The surface this binder covers is made up of a strand edge, the face of a neighboring helix and a stretch of loop, with hydrophobic side chains lying between them. It belongs to a JAB domain-containing protein from Comamonadaceae, and the sequence here may be just one domain of that protein.

Target sequence: MGMIMSAPKLEMRRALWNEIVERLARSGQGKRESGAFLLGTLQPSRKVTAYILYDDISPSAQHSNYVRLLGGDMSKVWAECDRQGVQVVADVHTHPLGPAQSKSDRVNPIVSLNGHIALIVPNFAVGCVRPEDLGLHEFLSQGRWKSSFKVEAANKLRLT

Starting minibinder, 64 residues: MKRSELTPEQRLQLDFLRSPDGGPNPGVIVYREGLSPEESRRALIEAIENGESTDEYEFYFPLS

This is the structural model for those sequences.
Amino acid sequence: MGMIMSAPKLEMRRALWNEIVERLARSGQGKRESGAFLLGTLQPSRKVTAYILYDDISPSAQHSNYVRLLGGDMSKVWAECDRQGVQVVADVHTHPLGPAQSKSDRVNPIVSLNGHIALIVPNFAVGCVRPEDLGLHEFLSQGRWKSSFKVEAANKLRLT
Amino acid sequence: MKRSELTPEQRLQLDFLRSPDGGPNPGVIVYREGLSPEESRRALIEAIENGESTDEYEFYFPLS
């Protein structure tokens, strides 16, 4: 069976992905959006090795249409990244319904660096979430994104 | 403290506030009491570059 496999855009262990999804769902309680910084390394590939939920940084960080973090809480994030030798390599948040970016998501990237990955998890992350259920959105610059869904997203998020 | 002496932490913080072209990252809104959003962003960048505390600033990420 001949299948053309593109190089992944984001990698992580399957157990880590399963944990992230479970935590997102628990934080959102099936009725509100939740999200996380995804931490890791960029070389030799963009690999996630840790995460920090926004609500774990500050108990009231996640709101219906924005995340609010205090400077002292953000300083803890940066210190942890420095201690572990990691950086924010991606972010993830949930949507009530589908995995496409909203206009707000597209014009307000959390990180405006080429190659940054934003994952969007549908249905408040409730239930089993597979790579083909996601929106995988790669920031290219100047408000431009390359979005992948279904099979294309599954080929770009490699779980090991 | 000069820019050439920035720590990895300072560089990570600035990466959130700037775009590759040197302009502001629109996805991060900065607030400090008594300043406009524009003034708050500039003051925060300066504080980071000078190694000063950033505890007085709030960060908003318009998501959804």

The binder's first helix lies against target Trp78, its second strand pairs with the target strand carrying Val67 and Leu69, and a loop reaches toward target Pro109 through Leu113. All structures and outcomes here come from computational prediction, and none is a laboratory measurement. A script picks the swaps, which are always in the binder, and each variant is compared with the parent, meaning the best design up to that point.

## Variant 1: Q13L

Gln13, in the binder's first helix, rests against target Trp78. With leucine there, the variant ranks worse and has no reliable predicted placement on the target. Leucine beside an indole ring sounds reasonable, but glutamine may fit better because it is slender near the backbone and has a polar tip that can face water.

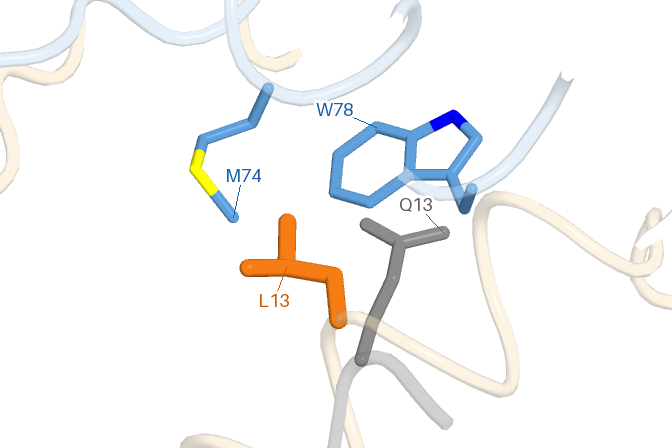
Q13L near target Met74 and Trp78, with the old side chain in gray, the new one in orange and target residues in blue. Throughout, dashed lines are the polar contacts of just the one model drawn; a bond that most other predictions lack is treated as absent in the text.

## Variant 2: F16Y

Phe16, a turn further along, sits among target Phe37, Trp78, Val88 and Val111. Adding a hydroxyl is predicted to be deleterious, and the binding mode becomes uncertain. These neighbors are largely nonpolar, so the hydroxyl probably lacks either room or a hydrogen-bond partner.

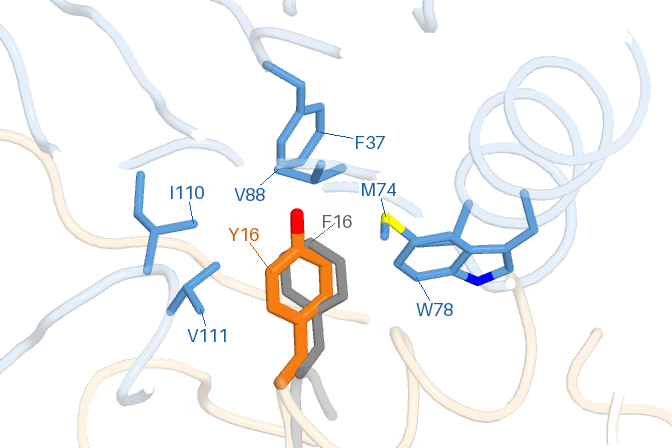
F16Y among target Phe37, Met74, Trp78, Val88, Ile110 and Val111.

## Variant 3: D15E

Asp15, in the same helix, has no consistent contact with the target. The glutamate variant is inferior by the score and cannot be docked with confidence. The swap keeps the charge and adds only a methylene, and the contacts offer no explanation.

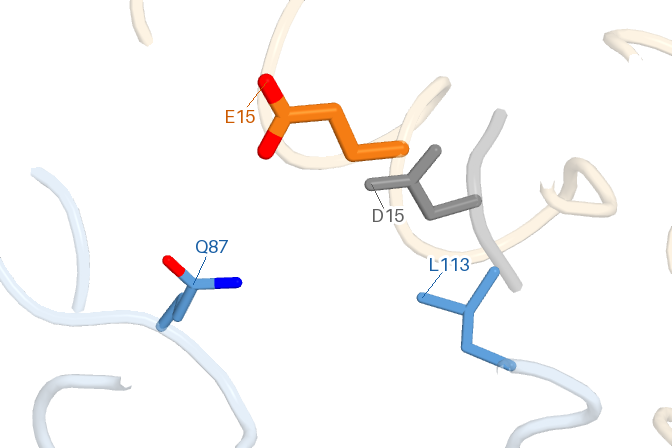
D15E with target Gln87 and Leu113.

## Variant 4: F59M

Phe59, on the binder's second strand, pairs its backbone with target Leu69 and lays its ring against target Gly71 and Met74. Methionine ranks worse, with no dependable model of the complex. A flat, rigid ring likely covers this patch better than a flexible chain can.

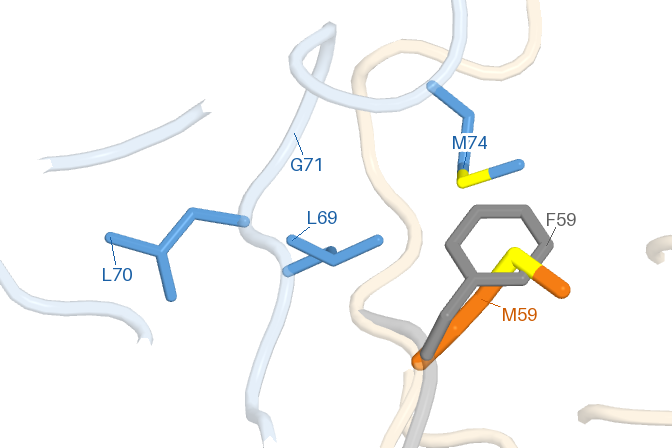
F59M beside target Leu69, Leu70, Gly71 and Met74.

## Variant 5: F16L and F59I

Both rings become aliphatic side chains: Phe16, in the pocket by target Phe37 and Trp78, and Phe59, over target Gly71 and Met74. The pair is predicted to be deleterious, and the binder's position is left unresolved. Smaller side chains may underfill the interface, though the effect cannot be divided between the swaps.

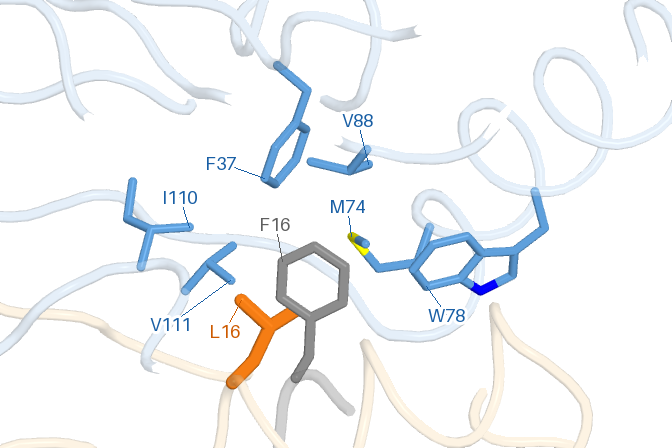
F16L with target Phe37, Met74, Trp78, Val88, Ile110 and Val111.

## Variant 6: E9L

Glu9, near the start of the first helix, leans on target Trp78. The leucine variant ranks far better and becomes the parent.

Leu9 touches both Trp78 and Asp82 on the target helix. Binder Leu12 also reaches target Cys81 and Asp82, and binder Thr54 hydrogen-bonds to target Ser75, while binder Tyr57 and Phe59 lose contact with target Gly71. The likely benefit is twofold: leucine gives the indole a nonpolar partner, and it removes a negative charge close to Asp82.

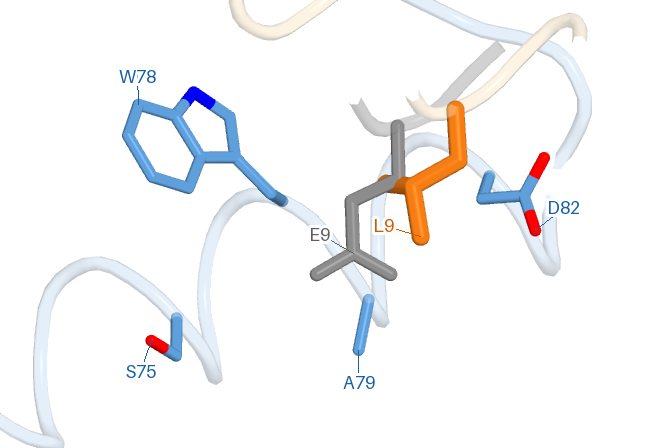
E9L facing target Ser75, Trp78, Ala79 and Asp82.

## Variant 7: P20G and F59W

Pro20, in the loop after the first helix, contacts target Ser112 and Leu113. Phe59 pairs with target Leu69 and, in this parent, touches target Met74 and Trp78. The double swap is superior by the score, and both changes carry forward.

Gly20 makes a backbone hydrogen bond with target Ser112, whereas Trp59 keeps the partners phenylalanine had. Binder Leu9 and Leu12 slip off target Asp82. Glycine supplies the amide hydrogen and flexibility that proline lacks, which makes it a plausible contributor, but this variant alone cannot assign the credit.

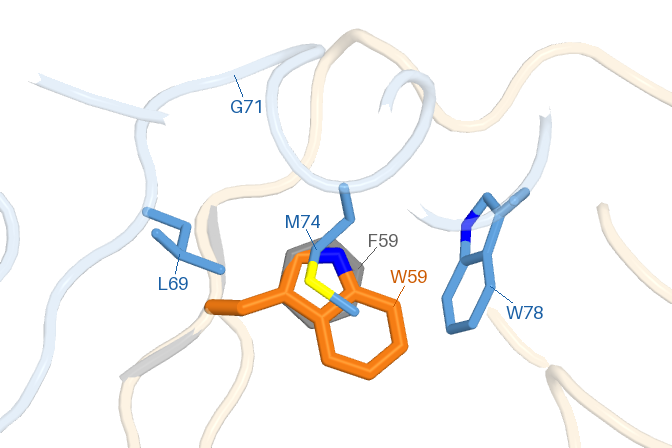
F59W with target Leu69, Gly71, Met74 and Trp78.

## Variant 8: W59F

Trp59, paired with target Leu69 and lying against target Met74 and Trp78, goes back to phenylalanine. This ranks better and is the new parent.

Phe59 keeps those partners and adds target Gly71, and binder Leu9 and Leu12 regain target Asp82. The smaller ring seems to let the binder seat more snugly. This design differs from variant 6 only by P20G, so the earlier gain can now be credited to glycine.

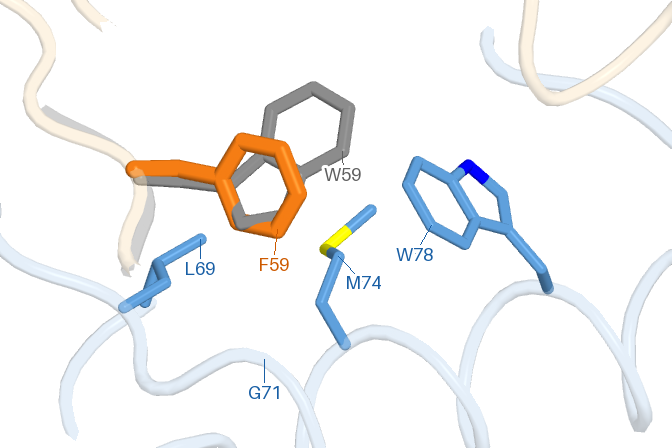
W59F with target Leu69, Gly71, Met74 and Trp78.

## Variant 9: F61N

Phe61, on the second strand, pairs its backbone with target Val67 and nestles among target Phe37, Val67, Leu69 and Ile110. Asparagine is predicted to be strongly deleterious, and no trustworthy arrangement of the complex emerges. Losing that hydrophobic packing may be the cost in this parent, although one background cannot establish a general rule for the position.

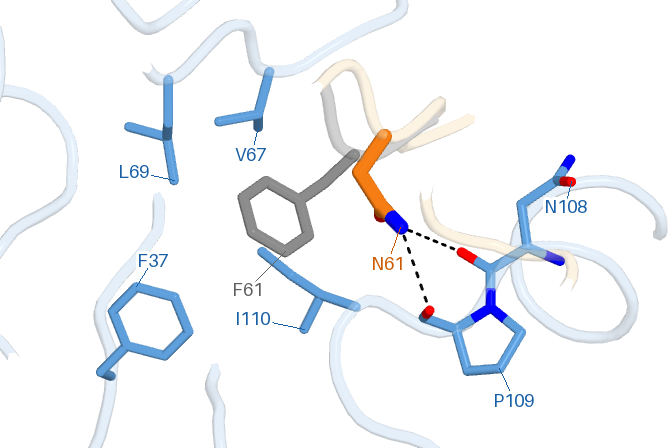
F61N near target Phe37, Val67, Leu69, Asn108, Pro109 and Ile110.

## Variant 10: R18M and S64I

Binder loop residue Arg18 only grazes target Ser112 and Leu113. Ser64, the binder's last residue, touches target Asn65 and hydrogen-bonds to target Ser102 and, through its backbone, Asp105. Together the swaps rank far worse.

Met18 stays just as peripheral. Ile64 bonds to target Ser102 and Ser104 through its backbone only, and binder Leu63 loses its backbone bond to target Tyr66. A branched hydrophobe may disturb this polar end of the interface, but removing the arginine could matter too.

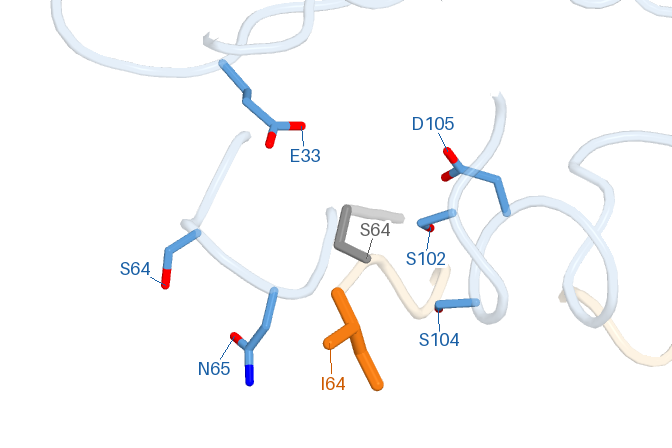
S64I among target Glu33, Ser64, Asn65, Ser102, Ser104 and Asp105.

## Variant 11: D15N

In the current parent, Asp15 rests on target Leu113. Its neutral counterpart is inferior by the score. Asn15 touches the same leucine, and binder Thr54 gains contact with target Trp78, so nothing in the contacts accounts for the drop.

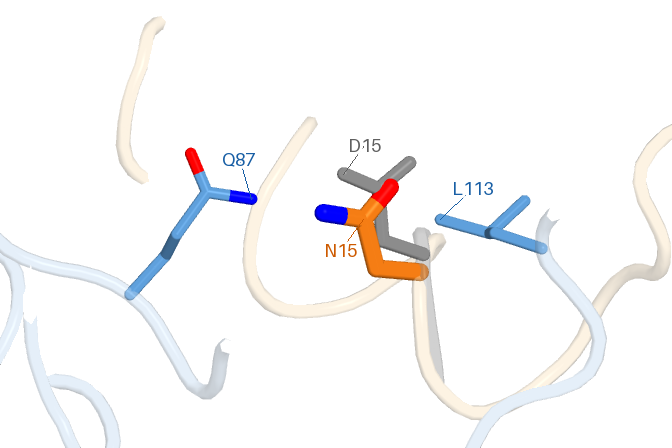
D15N with target Gln87 and Leu113.

## Variant 12: L63I and S64P

In the binder's tail, Leu63 makes backbone bonds with target Asn65 and Tyr66 and touches target Ile110, while Ser64 bonds to target Ser102 and Asp105. Replacing both ranks far worse.

Ile63 keeps the Asn65 bond but loses the one to Tyr66, and its packing shifts from Ile110 to target Tyr66 and Val67. Pro64 lies against target His93 and Asp105 without serine's hydrogen bonds. Both new residues restrict the backbone, so the tail may be less able to follow the target, with either swap possibly responsible.

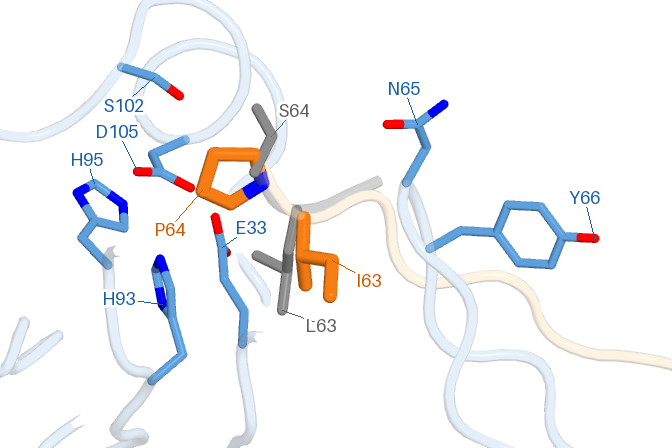
L63I and S64P near target Asn65, Tyr66, His93, Ser102 and Asp105.

## Variant 13: L12M and G27H

Leu12, in the first helix, contacts target Cys81, Asp82 and Gln87, and binder loop residue Gly27 just brushes target Asn108 and Pro109. The combination is predicted to be strongly deleterious.

Met12 trades Asp82 for target Trp78. His27 lies along target Val107, Asn108 and Pro109 and bonds to the Val107 backbone. Meanwhile, binder Asn25 loses its bond to target Ile110, and binder Tyr57 and Phe59 leave target Gly71. The new contacts may come at the expense of more useful ones, though neither swap is tested alone.

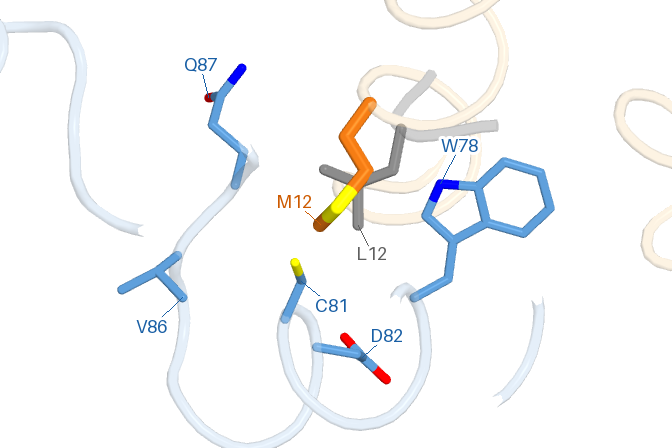
L12M with target Trp78, Cys81, Asp82, Val86 and Gln87.

## Variant 14: D15N and F61N

The swaps from variants 9 and 11 now appear together, replacing Asp15 against target Leu113 and Phe61 among target Phe37, Val67, Leu69 and Ile110. The pair ranks better and becomes the parent, even though each swap alone ranks worse.

Asn15 stays on Leu113. Asn61 keeps the backbone pairing with Val67, touches Ile110 and hydrogen-bonds to the backbone of target Asn108. Binder Phe59 and Leu63 add packing along the target strand, while binder Phe16 loses target Met74 and Val88. A satisfied amide may offset the missing ring, but the contacts do not explain why this requires Asn15. The gain belongs to the pair.

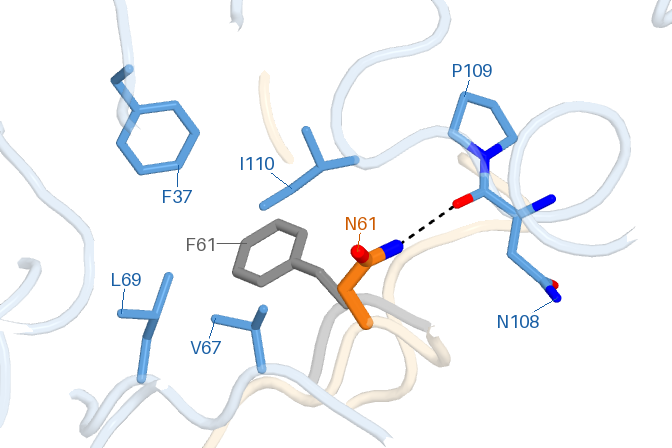
F61N with target Phe37, Val67, Leu69, Asn108, Pro109 and Ile110.

## Variant 15: P8F and P26A

Pro8, at the start of the first helix, is only marginally in contact with target Asp82, and binder loop residue Pro26 sits against target Pro109. This variant is far inferior by the score, and its docking is uncertain. Proline limits backbone motion, so either swap could loosen the binder's shape, and alanine also offers Pro109 less surface.

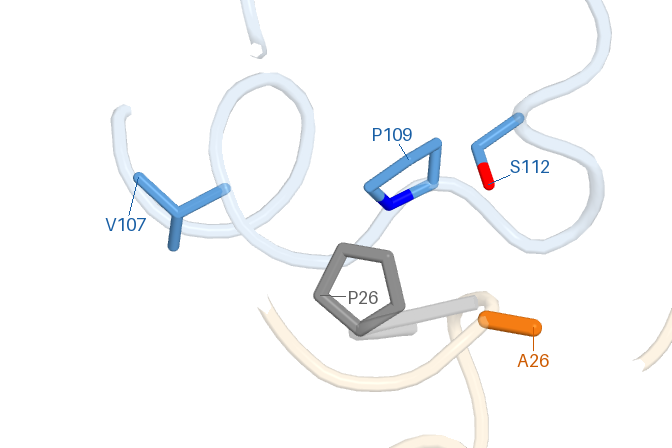
P26A near target Val107, Pro109 and Ser112, with the variant laid onto the parent's pose.

## Variant 16: L12V and G20Q

Leu12 now spans target Trp78, Cys81, Asp82 and Gln87, and Gly20 makes its backbone bond with target Ser112. The two swaps rank far worse, leaving no convincing placement. Valine is shorter and less suited to a helix, and glutamine may not adopt glycine's loop conformation. Either could explain the result.

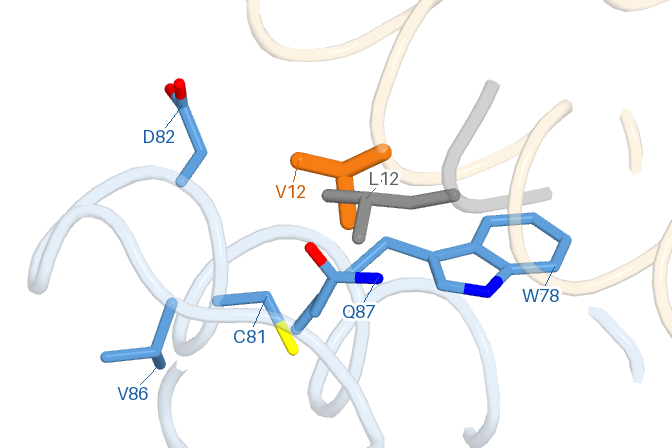
L12V with target Trp78, Cys81, Asp82, Val86 and Gln87.

## Variant 17: G20P

Gly20, bonded through its backbone to target Ser112, reverts to the original proline. The change is predicted to be strongly deleterious, and the complex is no longer modelled with confidence. This agrees with variants 7 and 8: proline probably denies the loop the geometry or the amide hydrogen needed for that bond.

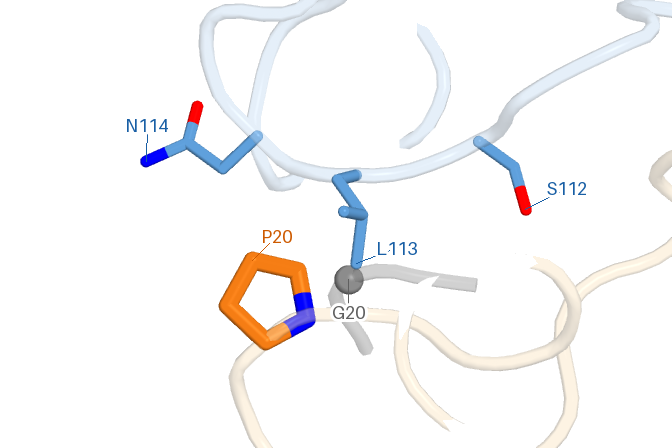
G20P beside target Ser112, Leu113 and Asn114.

## Variant 18: L12R and A43R

Leu12 lies against target Trp78, Cys81, Asp82 and Gln87, whereas Ala43, in the binder's second helix, makes no persistent target contact. The double arginine variant ranks worse.

Arg12 keeps Trp78, Cys81 and Asp82 and bonds to the backbone of target Val86, but it forms no salt bridge with Asp82, and binder Leu9 loses touch with that residue. Arg43 stays off the interface. Leucine's compact shape may suit the site better, although an indirect effect of A43R cannot be excluded.

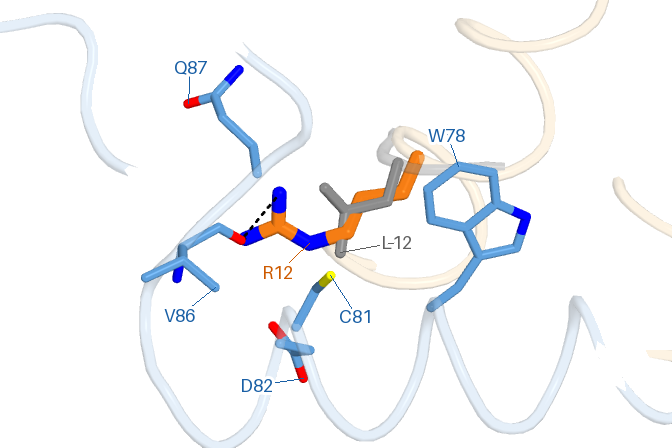
L12R with target Trp78, Cys81, Asp82, Val86 and Gln87.

## The best design and what the target favors

Variant 14 is the best overall. It carries E9L, D15N, P20G and F61N, ranks far better than the starting design and has a confidently predicted interface, though whether it really binds is unknown.

Final sequence: MKRSELTPLQRLQLNFLRSGDGGPNPGVIVYREGLSPEESRRALIEAIENGESTDEYEFYNPLS

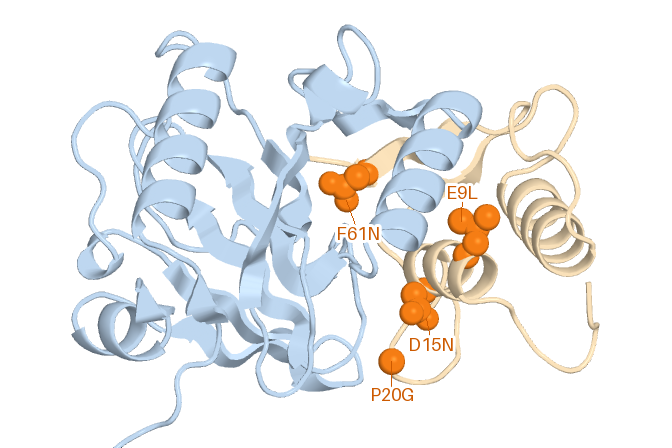
The whole final complex, with the target in pale blue, the binder in pale orange and side chains that differ from the start as orange spheres.

Around target Trp78, the predictions favor leucine over glutamate at binder position 9, glutamine over leucine at 13, and phenylalanine without a hydroxyl at 16, where it also meets target Phe37. Leucine remains the preferred residue at 12, although its alternatives all come with a second swap.

Along the target strand, they favor backbone pairing from binder positions 59, 61 and 63. Position 59 does best with phenylalanine against target Met74, ahead of flexible methionine or bulkier tryptophan. Position 61 can hold a hydrophobic ring or an asparagine bonded to target Asn108, but that asparagine is favored only together with binder Asn15.

At the target loop, they favor glycine at binder position 20 for its backbone bond to target Ser112, with binder Asn25 and Pro26 retained against target Ile110 and Pro109. The clearest things to avoid are proline at 20 and either of the paired asparagines on its own. On weaker evidence from double swaps, the predictions also discourage removing the binder's prolines at 8 and 26 together, or putting isoleucine or proline in place of its terminal serine.